Designing a minibinder against an Enterococcus YhcH/YjgK/YiaL family protein

The starting design is a 92-residue minibinder that rests its first two helices against a YhcH/YjgK/YiaL family protein from Enterococcus.

Target sequence: MLLTTSNDVMKLNAIQPQLKTISDFINNWQQEPWQFKEERLSDKVIVRLLSYKTDTFTNRSWEAHNHEIDLHFLLEGNERIYLADSSPLSAGEYHEEEDYYLLEGTSARYITLNSEPGKENFLLLWTQEAHKTGVQDMPIANTVKKMVFKIRN

Starting binder: MEEEEEEEEELDEALELLRRKLAKLVEELKRYYEGGPDDGFDLYDLEDDFRDLMYLFAILEDNHDIDEDYVREFEDLVREFISLSEEIEEER

A model of the two together, with the target as the first chain:
């Protein structure tokens, strides 16, 4: 995984060329009423616009992908994302068409996405990285607004 | 000409970002080595971050010709990380 800021994320073009398409979308995005949206940006990139209230660790699910790389861009709120590189989690059935599988277990490792200026608001997740998103960082849940770019190289 | 300049600029930006992130990991290990861990220090988390940076650097090396000065500077940080990590593991 790579956790970074708005100032640094576009410096990764040499590593992930699809960031050019993503940057174009972000830079041209007009602030519209926030609703769930899924849009294909290219043959390799889909974006989802999401909003949800953060919840407890136990109420959120672990997932992983075999082929999909995800870039999370947090526009509003804060969110813990728990991470596990492998092994302590028990994987469920692989859903090939949607490219996901759920996992069960615990991990102490997490990062925090934060939408405040200058904070780390981008998270790049590689294939097969288990992640549990939408976890509240403090005792008080909040609403997040997030773009998730789904990348298939 | 414009494509070559853009590609070289993008490569330089990515290399500087990776170097800066690796230098931060080395700094965190040095802080632990000199003064002991603060609450929340986890060597396995730093080692996971290190492996991620090595993977990203390998992508750049496979797809680009990297200036030898950058490679040497990056490798010096890699050696420093490994050395400090091994010393911390020996004290555990």
């Amino acid at each position: 995984m790579l956790l970074t800021t708005s100032n640094d994320v576009m410096k990764l073009n040499a590593i992930q060329p699809q960031l050019k398409t993503i940057s174009d979308f972000i830079n041209n995005w007009q602030q519209e009423p926030w609703q769930f949206k899924e849009e294909r940006l290219s043959d390799k990139v889909i974006v989802r616009l999401l909003s949800y209230k953060t919840d407890t660790f136990t109420n959120r699910s672990w997932e992983a992908h075999n082929h999909e790389i995800d870039l999370h861009f947090l526009l509003e709120g804060n969110e813990r994302i728990y991470l596990a590189d492998s092994s302590p989690l028990s994987a469920g059935e692989y859903h090939e068409e949607e490219d996901y599988y759920l996992l069960e277990g615990t991990s102490a490792r997490y990062i925090t996405l934060n939408s405040e200026p200058g904070k780390e608001n981008f998270l790049l997740l590689w294939t097969q990285e288990a992640h549990k998103t939408g976890v509240q960082d403090m005792p008080i849940a909040n609403t997040v607004k997030k773009m998730v770019f789904k990348i298939r190289n | 000409m414009e494509e070559e300049e853009e590609e070289e600029e993008e490569l330089d930006e990515a290399l500087e970002l990776l170097r800066r992130k690796l230098a931060k990991l080395v700094e965190e290990l040095k802080r632990y080595y000199e003064g002991g861990p603060d609450d929340g220090f986890d060597l396995y988390d730093l080692e996971d971050d290190f492996r991620d940076l090595m993977y990203l650097f390998a992508i750049l090396e496979d797809n680009h010709d990297i200036d030898e000065d950058y490679v040497r500077e990056f490798e010096d940080l890699v050696r420093e990380f490994i050395s400090l990590s091994e010393e911390i593991e020996e004290e555990r």

The binder's first helix follows the target's N-terminal region, from the strand at Leu2 and Leu3, past helical Asp8 and Lys11, to the loop running from Leu12 to Ile15. The second helix covers the target's Met1, Ile15 and Trp126 and offers a patch of aspartates to its Arg109. Target Ile15 lies between the two helices, surrounded by the binder's Ala14, Leu18, Leu56, Ile59 and Leu60.

Every structure and effect on binding described here comes from a computer prediction, with nothing measured in the lab. Mutations are always in the binder, and each mutant is built on and compared with the reference, meaning the best design so far.

Mutant 1. E10D + L17Q changes two residues in the first helix: Glu10, which lies against target Asn13 and forms a salt bridge with Lys20, and Leu17, which rests on target Asp8 and Leu12. The pair is predicted to be severely damaging, and the starting design remains the reference. The mutant cannot be placed on the target with confidence. A shorter acid or a polar amide beside Leu12 could be responsible, but this comparison cannot separate them.

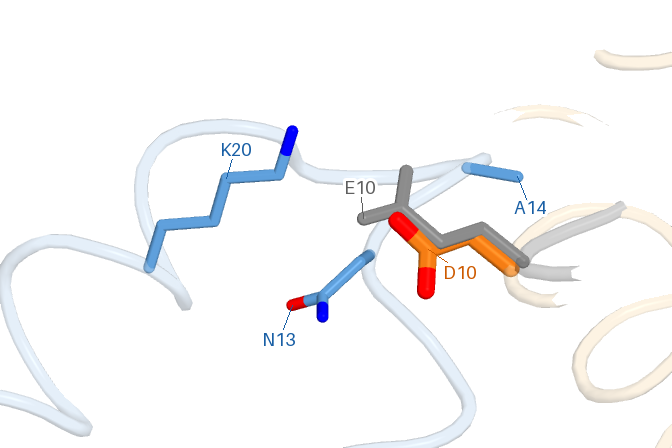
E10D is overlaid on the reference pose near target Asn13, Ala14 and Lys20, with the old side chain in gray, the new one in orange and target residues in blue. Throughout, dashed lines are the polar contacts of just the one model drawn; the text goes by what most predictions agree on, which may be fewer bonds.

Mutant 2. K21W replaces a first-helix lysine that leans on target Leu2 and hydrogen-bonds to the backbone of Leu3. The mutant is a poorer predicted binder and is dropped. No reliable pose emerges, but a rigid indole would plausibly struggle to replace a flexible chain ending in a charged hydrogen-bond donor.

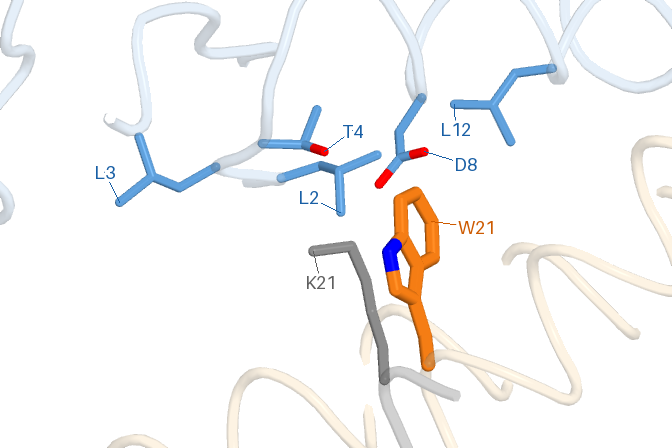
K21W is shown with target Leu2, Leu3, Thr4, Asp8 and Leu12.

Mutant 3. H64Y alters a loop residue just past the second helix, where histidine only grazes target Ala14. It is predicted to strengthen binding and becomes the reference. Tyr64 settles against Ala14, while binder Asp52 loses its packing on target Met1. The larger ring probably covers the alanine's small nonpolar surface more fully.

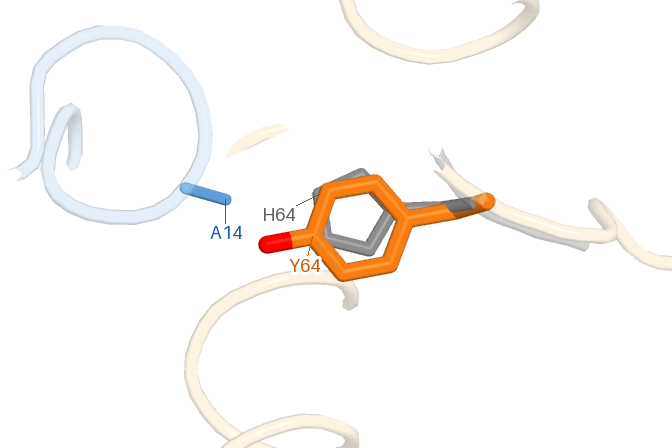
H64Y is shown beside target Ala14.

Mutant 4. F41V + D45G changes a loop phenylalanine with no lasting target contact and a second-helix aspartate that packs and forms a salt bridge with target Arg109. Predicted binding is essentially unchanged, so the reference stays. Neither new residue holds onto the target, but binder Asp48 now packs on Arg109, Asp52 pairs with its charge, and Leu56 reaches target Leu2. Neighboring acids seem able to cover for Asp45.

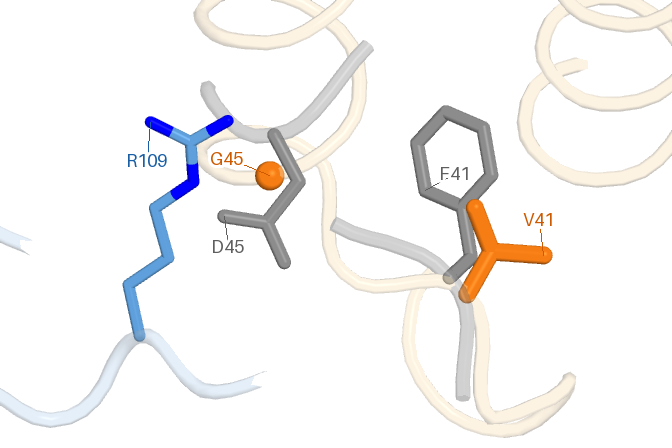
D45G and F41V are shown with target Arg109.

Mutant 5. D39P puts proline in place of a loop aspartate that makes no consistent contact with the target. The change is predicted to be tolerated but brings no gain and is not kept. Pro39 also stays clear of the interface, and the loop apparently accepts its restricted backbone.

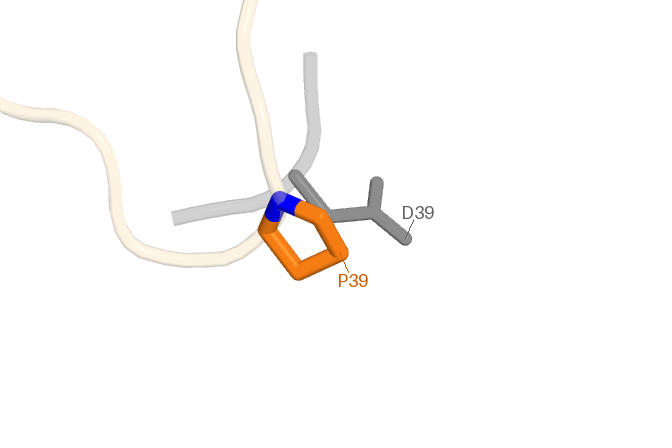
D39P is shown with no target residue close enough to draw.

Mutant 6. E6R + L11G affects first-helix Glu6, which forms a salt bridge with target Lys20 in the reference, and Leu11, which just brushes target Ala14. This mutant is far inferior by the score and is discarded. Its binding position is uncertain. Arginine could repel Lys20 and glycine could destabilize the helix, so either or both may be at fault.

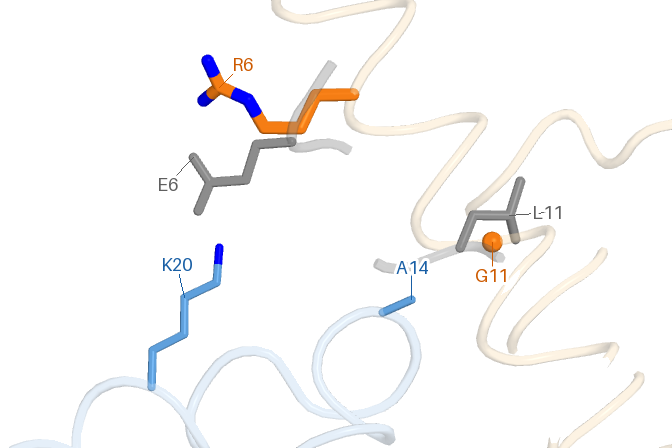
E6R and L11G are overlaid on the reference pose with target Ala14 and Lys20.

Mutant 7. L56M changes a second-helix leucine that sits against target Ile15 and Trp126. The mutant is predicted to bind better and takes over as the reference. Met56 keeps both partners and adds target Leu2, and binder Asp52 regains its packing on Met1. A longer, unbranched side chain seems well suited to spanning this hydrophobic patch.

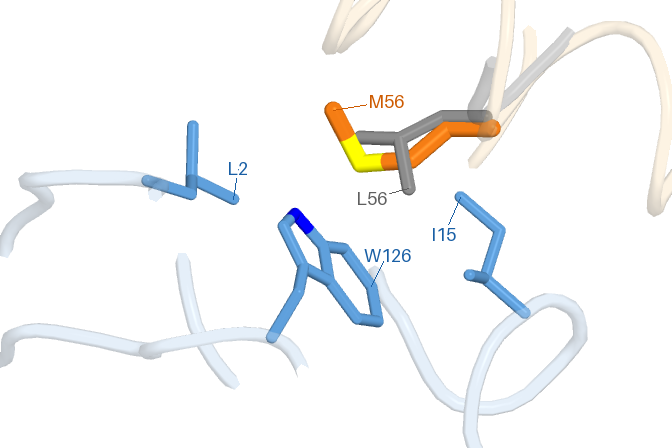
L56M is shown among target Leu2, Ile15 and Trp126.

Mutant 8. E10D, now alone, shortens the glutamate that contacts target Asn13 and Lys20. It scores level with the reference and is not adopted. Asp10 retains the packing and the salt bridge and also touches target Ala14, so either acid appears to serve. That casts suspicion on L17Q in mutant 1, although the background has since changed.

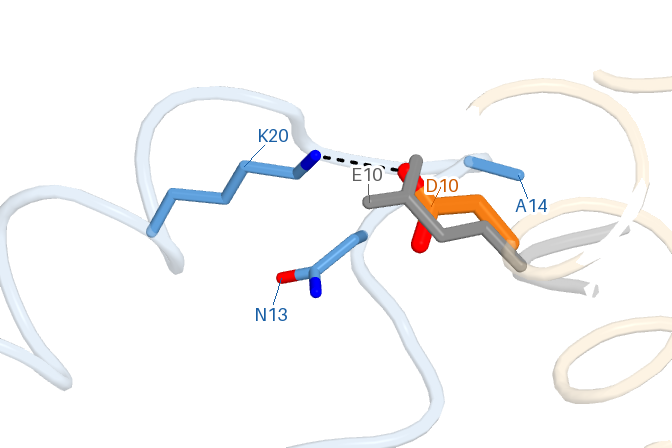
E10D is shown with target Asn13, Ala14 and Lys20.

Mutant 9. E10D + Y64L shortens the same acid beside target Asn13 and Lys20 and replaces the tyrosine lying on target Ala14. Predicted binding is much worse, and the mutant is set aside. Leu64 has no stable contact, and Asp10 gives up its partners to merely skim target Lys11. Other contacts shift too, with binder Ala14 leaving target Ile15 and binder Lys21 pairing with target Glu120. Since E10D alone is neutral on this reference, the loss points to Y64L, by itself or in combination.

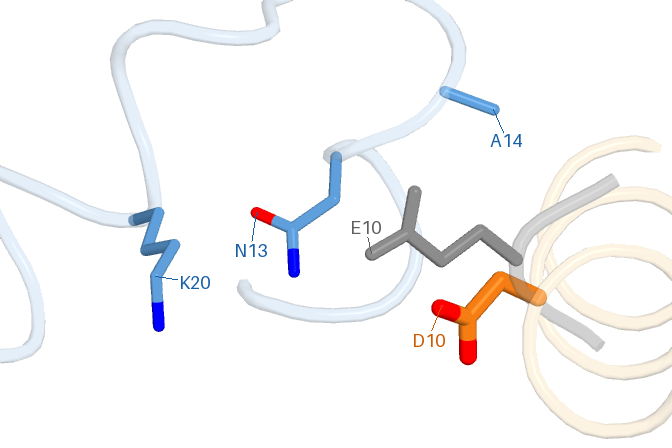
The E10D site of this mutant is shown with target Asn13, Ala14 and Lys20.

Mutant 10. D52Y replaces a second-helix aspartate that packs on target Met1 and hydrogen-bonds to its backbone, close to the like charge of target Glu129. The predicted effect is neutral, and the reference stands. Tyr52 lies against Trp126 and Glu129 instead. New packing and relief from repulsion may roughly offset the lost hold on Met1.

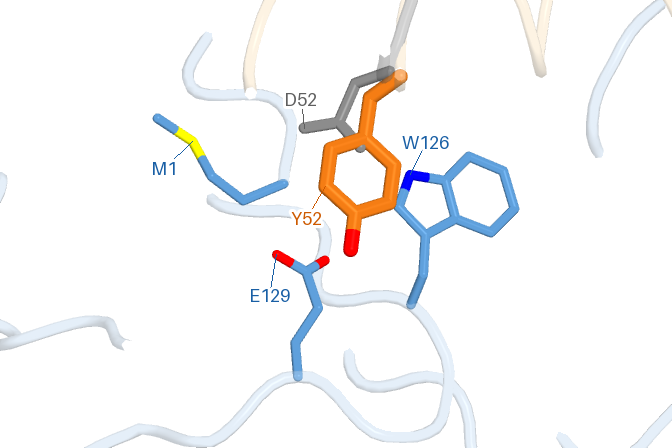
D52Y is shown with target Met1, Trp126 and Glu129.

Mutant 11. R20H + D45N changes two charged residues: first-helix Arg20, which pairs with target Asp8 but sits near the positive Lys11, and Asp45, a partner of target Arg109. The pair is predicted to be tolerated, without an advantage that would carry it forward. His20 loses touch with the target, whereas Asn45 still packs on Arg109 and hydrogen-bonds to it, and binder Asp48 moves in closer. Neither original salt bridge looks essential.

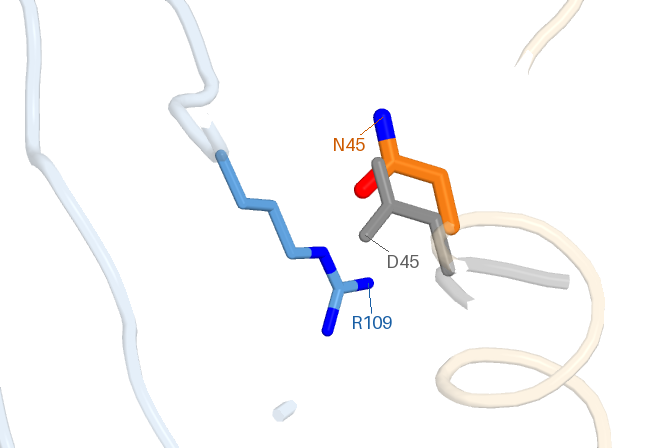
D45N is shown beside target Arg109.

Mutant 12. M56V shortens the methionine that spans target Leu2, Ile15 and Trp126. It is predicted to weaken binding, so Met56 stays. Val56 reaches only Ile15, which in turn loses contact with binder Ala14 and Leu18. The trend from valine through leucine to methionine suggests that reach matters here, beyond hydrophobicity alone.

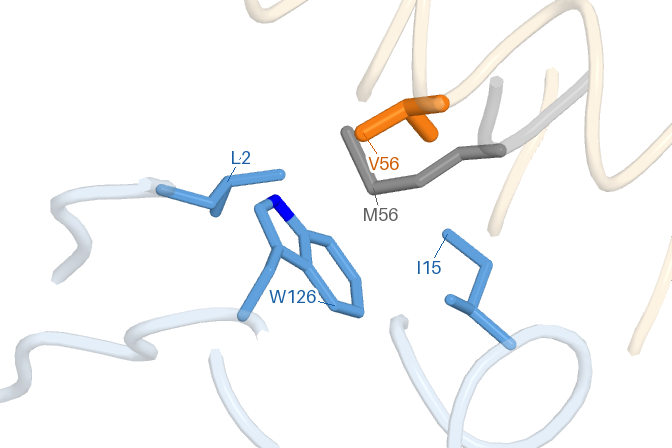
M56V is shown with target Leu2, Ile15 and Trp126.

Mutant 13. K21E + D52E reverses the charge of the lysine resting on target Leu2 and lengthens the aspartate that holds target Met1 near Glu129. The result is a much poorer predicted binder and is not retained. There is no trustworthy pose to inspect. Glu21 might be repelled by target Asp8, and Glu52 might crowd Glu129, but their effects cannot be told apart.

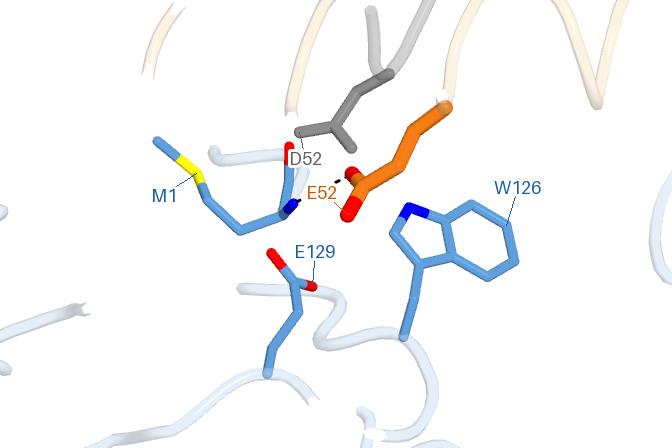
D52E is shown with target Met1, Trp126 and Glu129.

Mutant 14. Y64R puts arginine in place of the loop tyrosine that covers target Ala14. The mutant is predicted to bind far worse, and Tyr64 is kept. Like leucine before it, Arg64 finds no steady partner. The position seems to prefer an aromatic ring, though losing this small contact does not fully explain so large a drop.

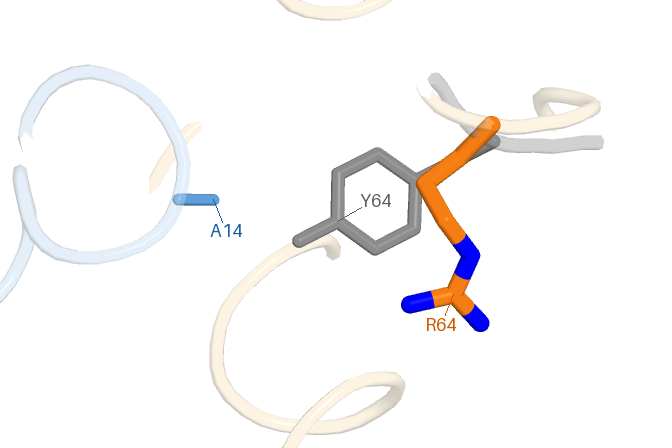
Y64R is shown beside target Ala14.

Mutant 15. L17V + M54Q changes the first-helix leucine on target Asp8 and Leu12, along with a second-helix methionine that has no regular target contact. The combination is predicted to be advantageous and becomes the reference. Val17 keeps both partners and adds target Lys11, while Gln54 stays off the interface. Binder Lys21 gains a hydrogen bond to target Thr4 and a salt bridge with Asp8. The smaller valine may let the helix sit more snugly, but neither mutation is tested alone, so the credit belongs to the pair.

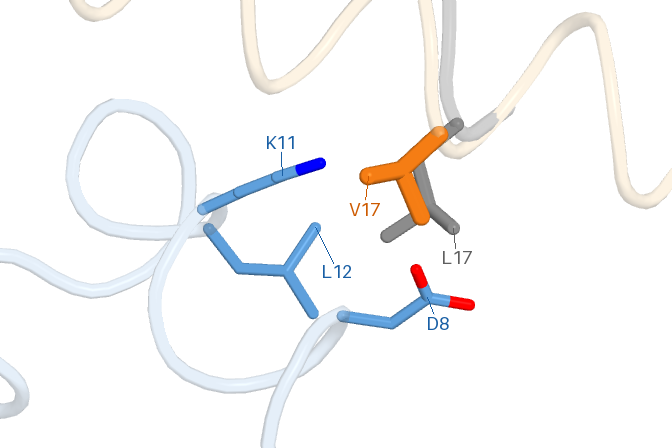
L17V is shown with target Asp8, Lys11 and Leu12.

Mutant 16. R19K + D39P alters a first-helix arginine and the loop aspartate, neither of which steadily engages the target. The score hardly moves, and the reference is unchanged. Both replacements also remain out of contact, which probably explains their lack of effect.

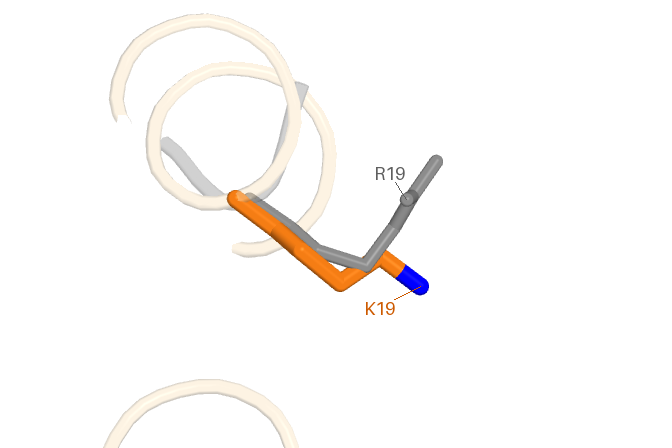
R19K is shown with no target residue near enough to draw.

Mutant 17. L18Y enlarges a first-helix leucine that lies against target Ile15. Predicted binding stays about the same, and the mutation is left out. Tyr18 makes no lasting contact, binder Ala14 leaves Ile15, and binder Lys21 trades target Leu2 and Thr4 for the Leu3 backbone. Binder Asp48 and Asp52 gain contacts with target Arg109, which may compensate.

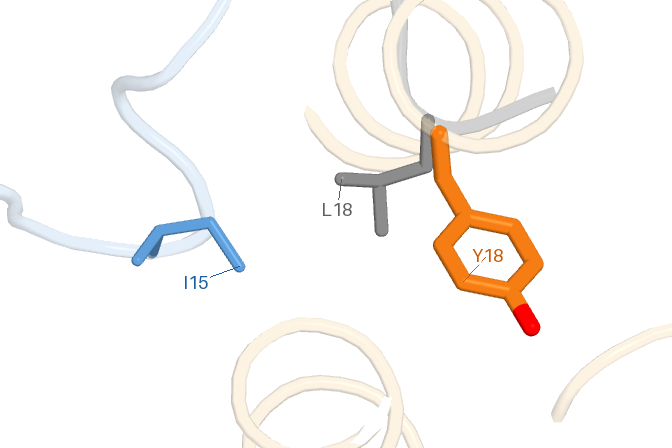
L18Y is shown beside target Ile15.

The best design overall is mutant 15, which carries L17V + M54Q + L56M + H64Y. It is predicted to bind far better than the starting design, and its interface is modelled with confidence.

Final binder: MEEEEEEEEELDEALEVLRRKLAKLVEELKRYYEGGPDDGFDLYDLEDDFRDLQYMFAILEDNYDIDEDYVREFEDLVREFISLSEEIEEER

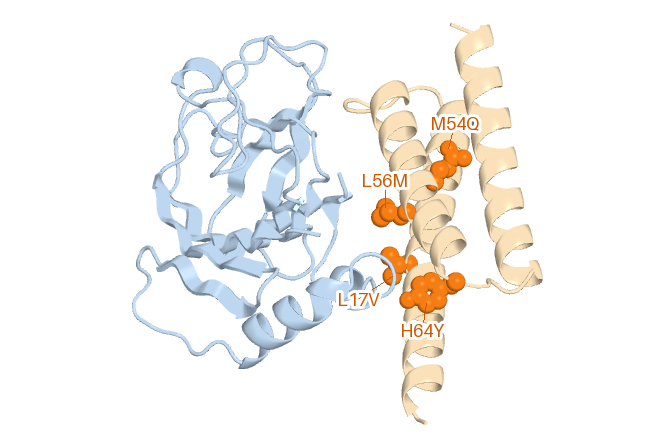
The final complex is shown with the target in pale blue, the binder in pale orange and the side chains that differ from the start as orange spheres.

For this target, the predictions favor nonpolar coverage of the N-terminal region and neighboring Trp126. Binder position 56 does best with a long, flexible methionine reaching target Leu2, Ile15 and Trp126, alongside the untested packing residues Tyr55, Ile59 and Leu60. Position 64 favors tyrosine over target Ala14. Position 17 appears to suit a nonpolar side chain against Leu12, with valine present in the best design, and position 21 favors keeping lysine near Leu2, Thr4 and Asp8.

Around that core, the best design places acids opposite target Lys20 and Arg109. There is room for variation: position 10 accepts either acid, position 45 can lose its charge while nearby aspartates remain, and positions 18 and 52 tolerate tyrosine. The predictions argue against valine at 56, tryptophan at 21, and arginine or probably leucine at 64. Glutamine at 17, E6R + L11G and K21E + D52E are also best avoided, though the evidence against them comes only from double mutants.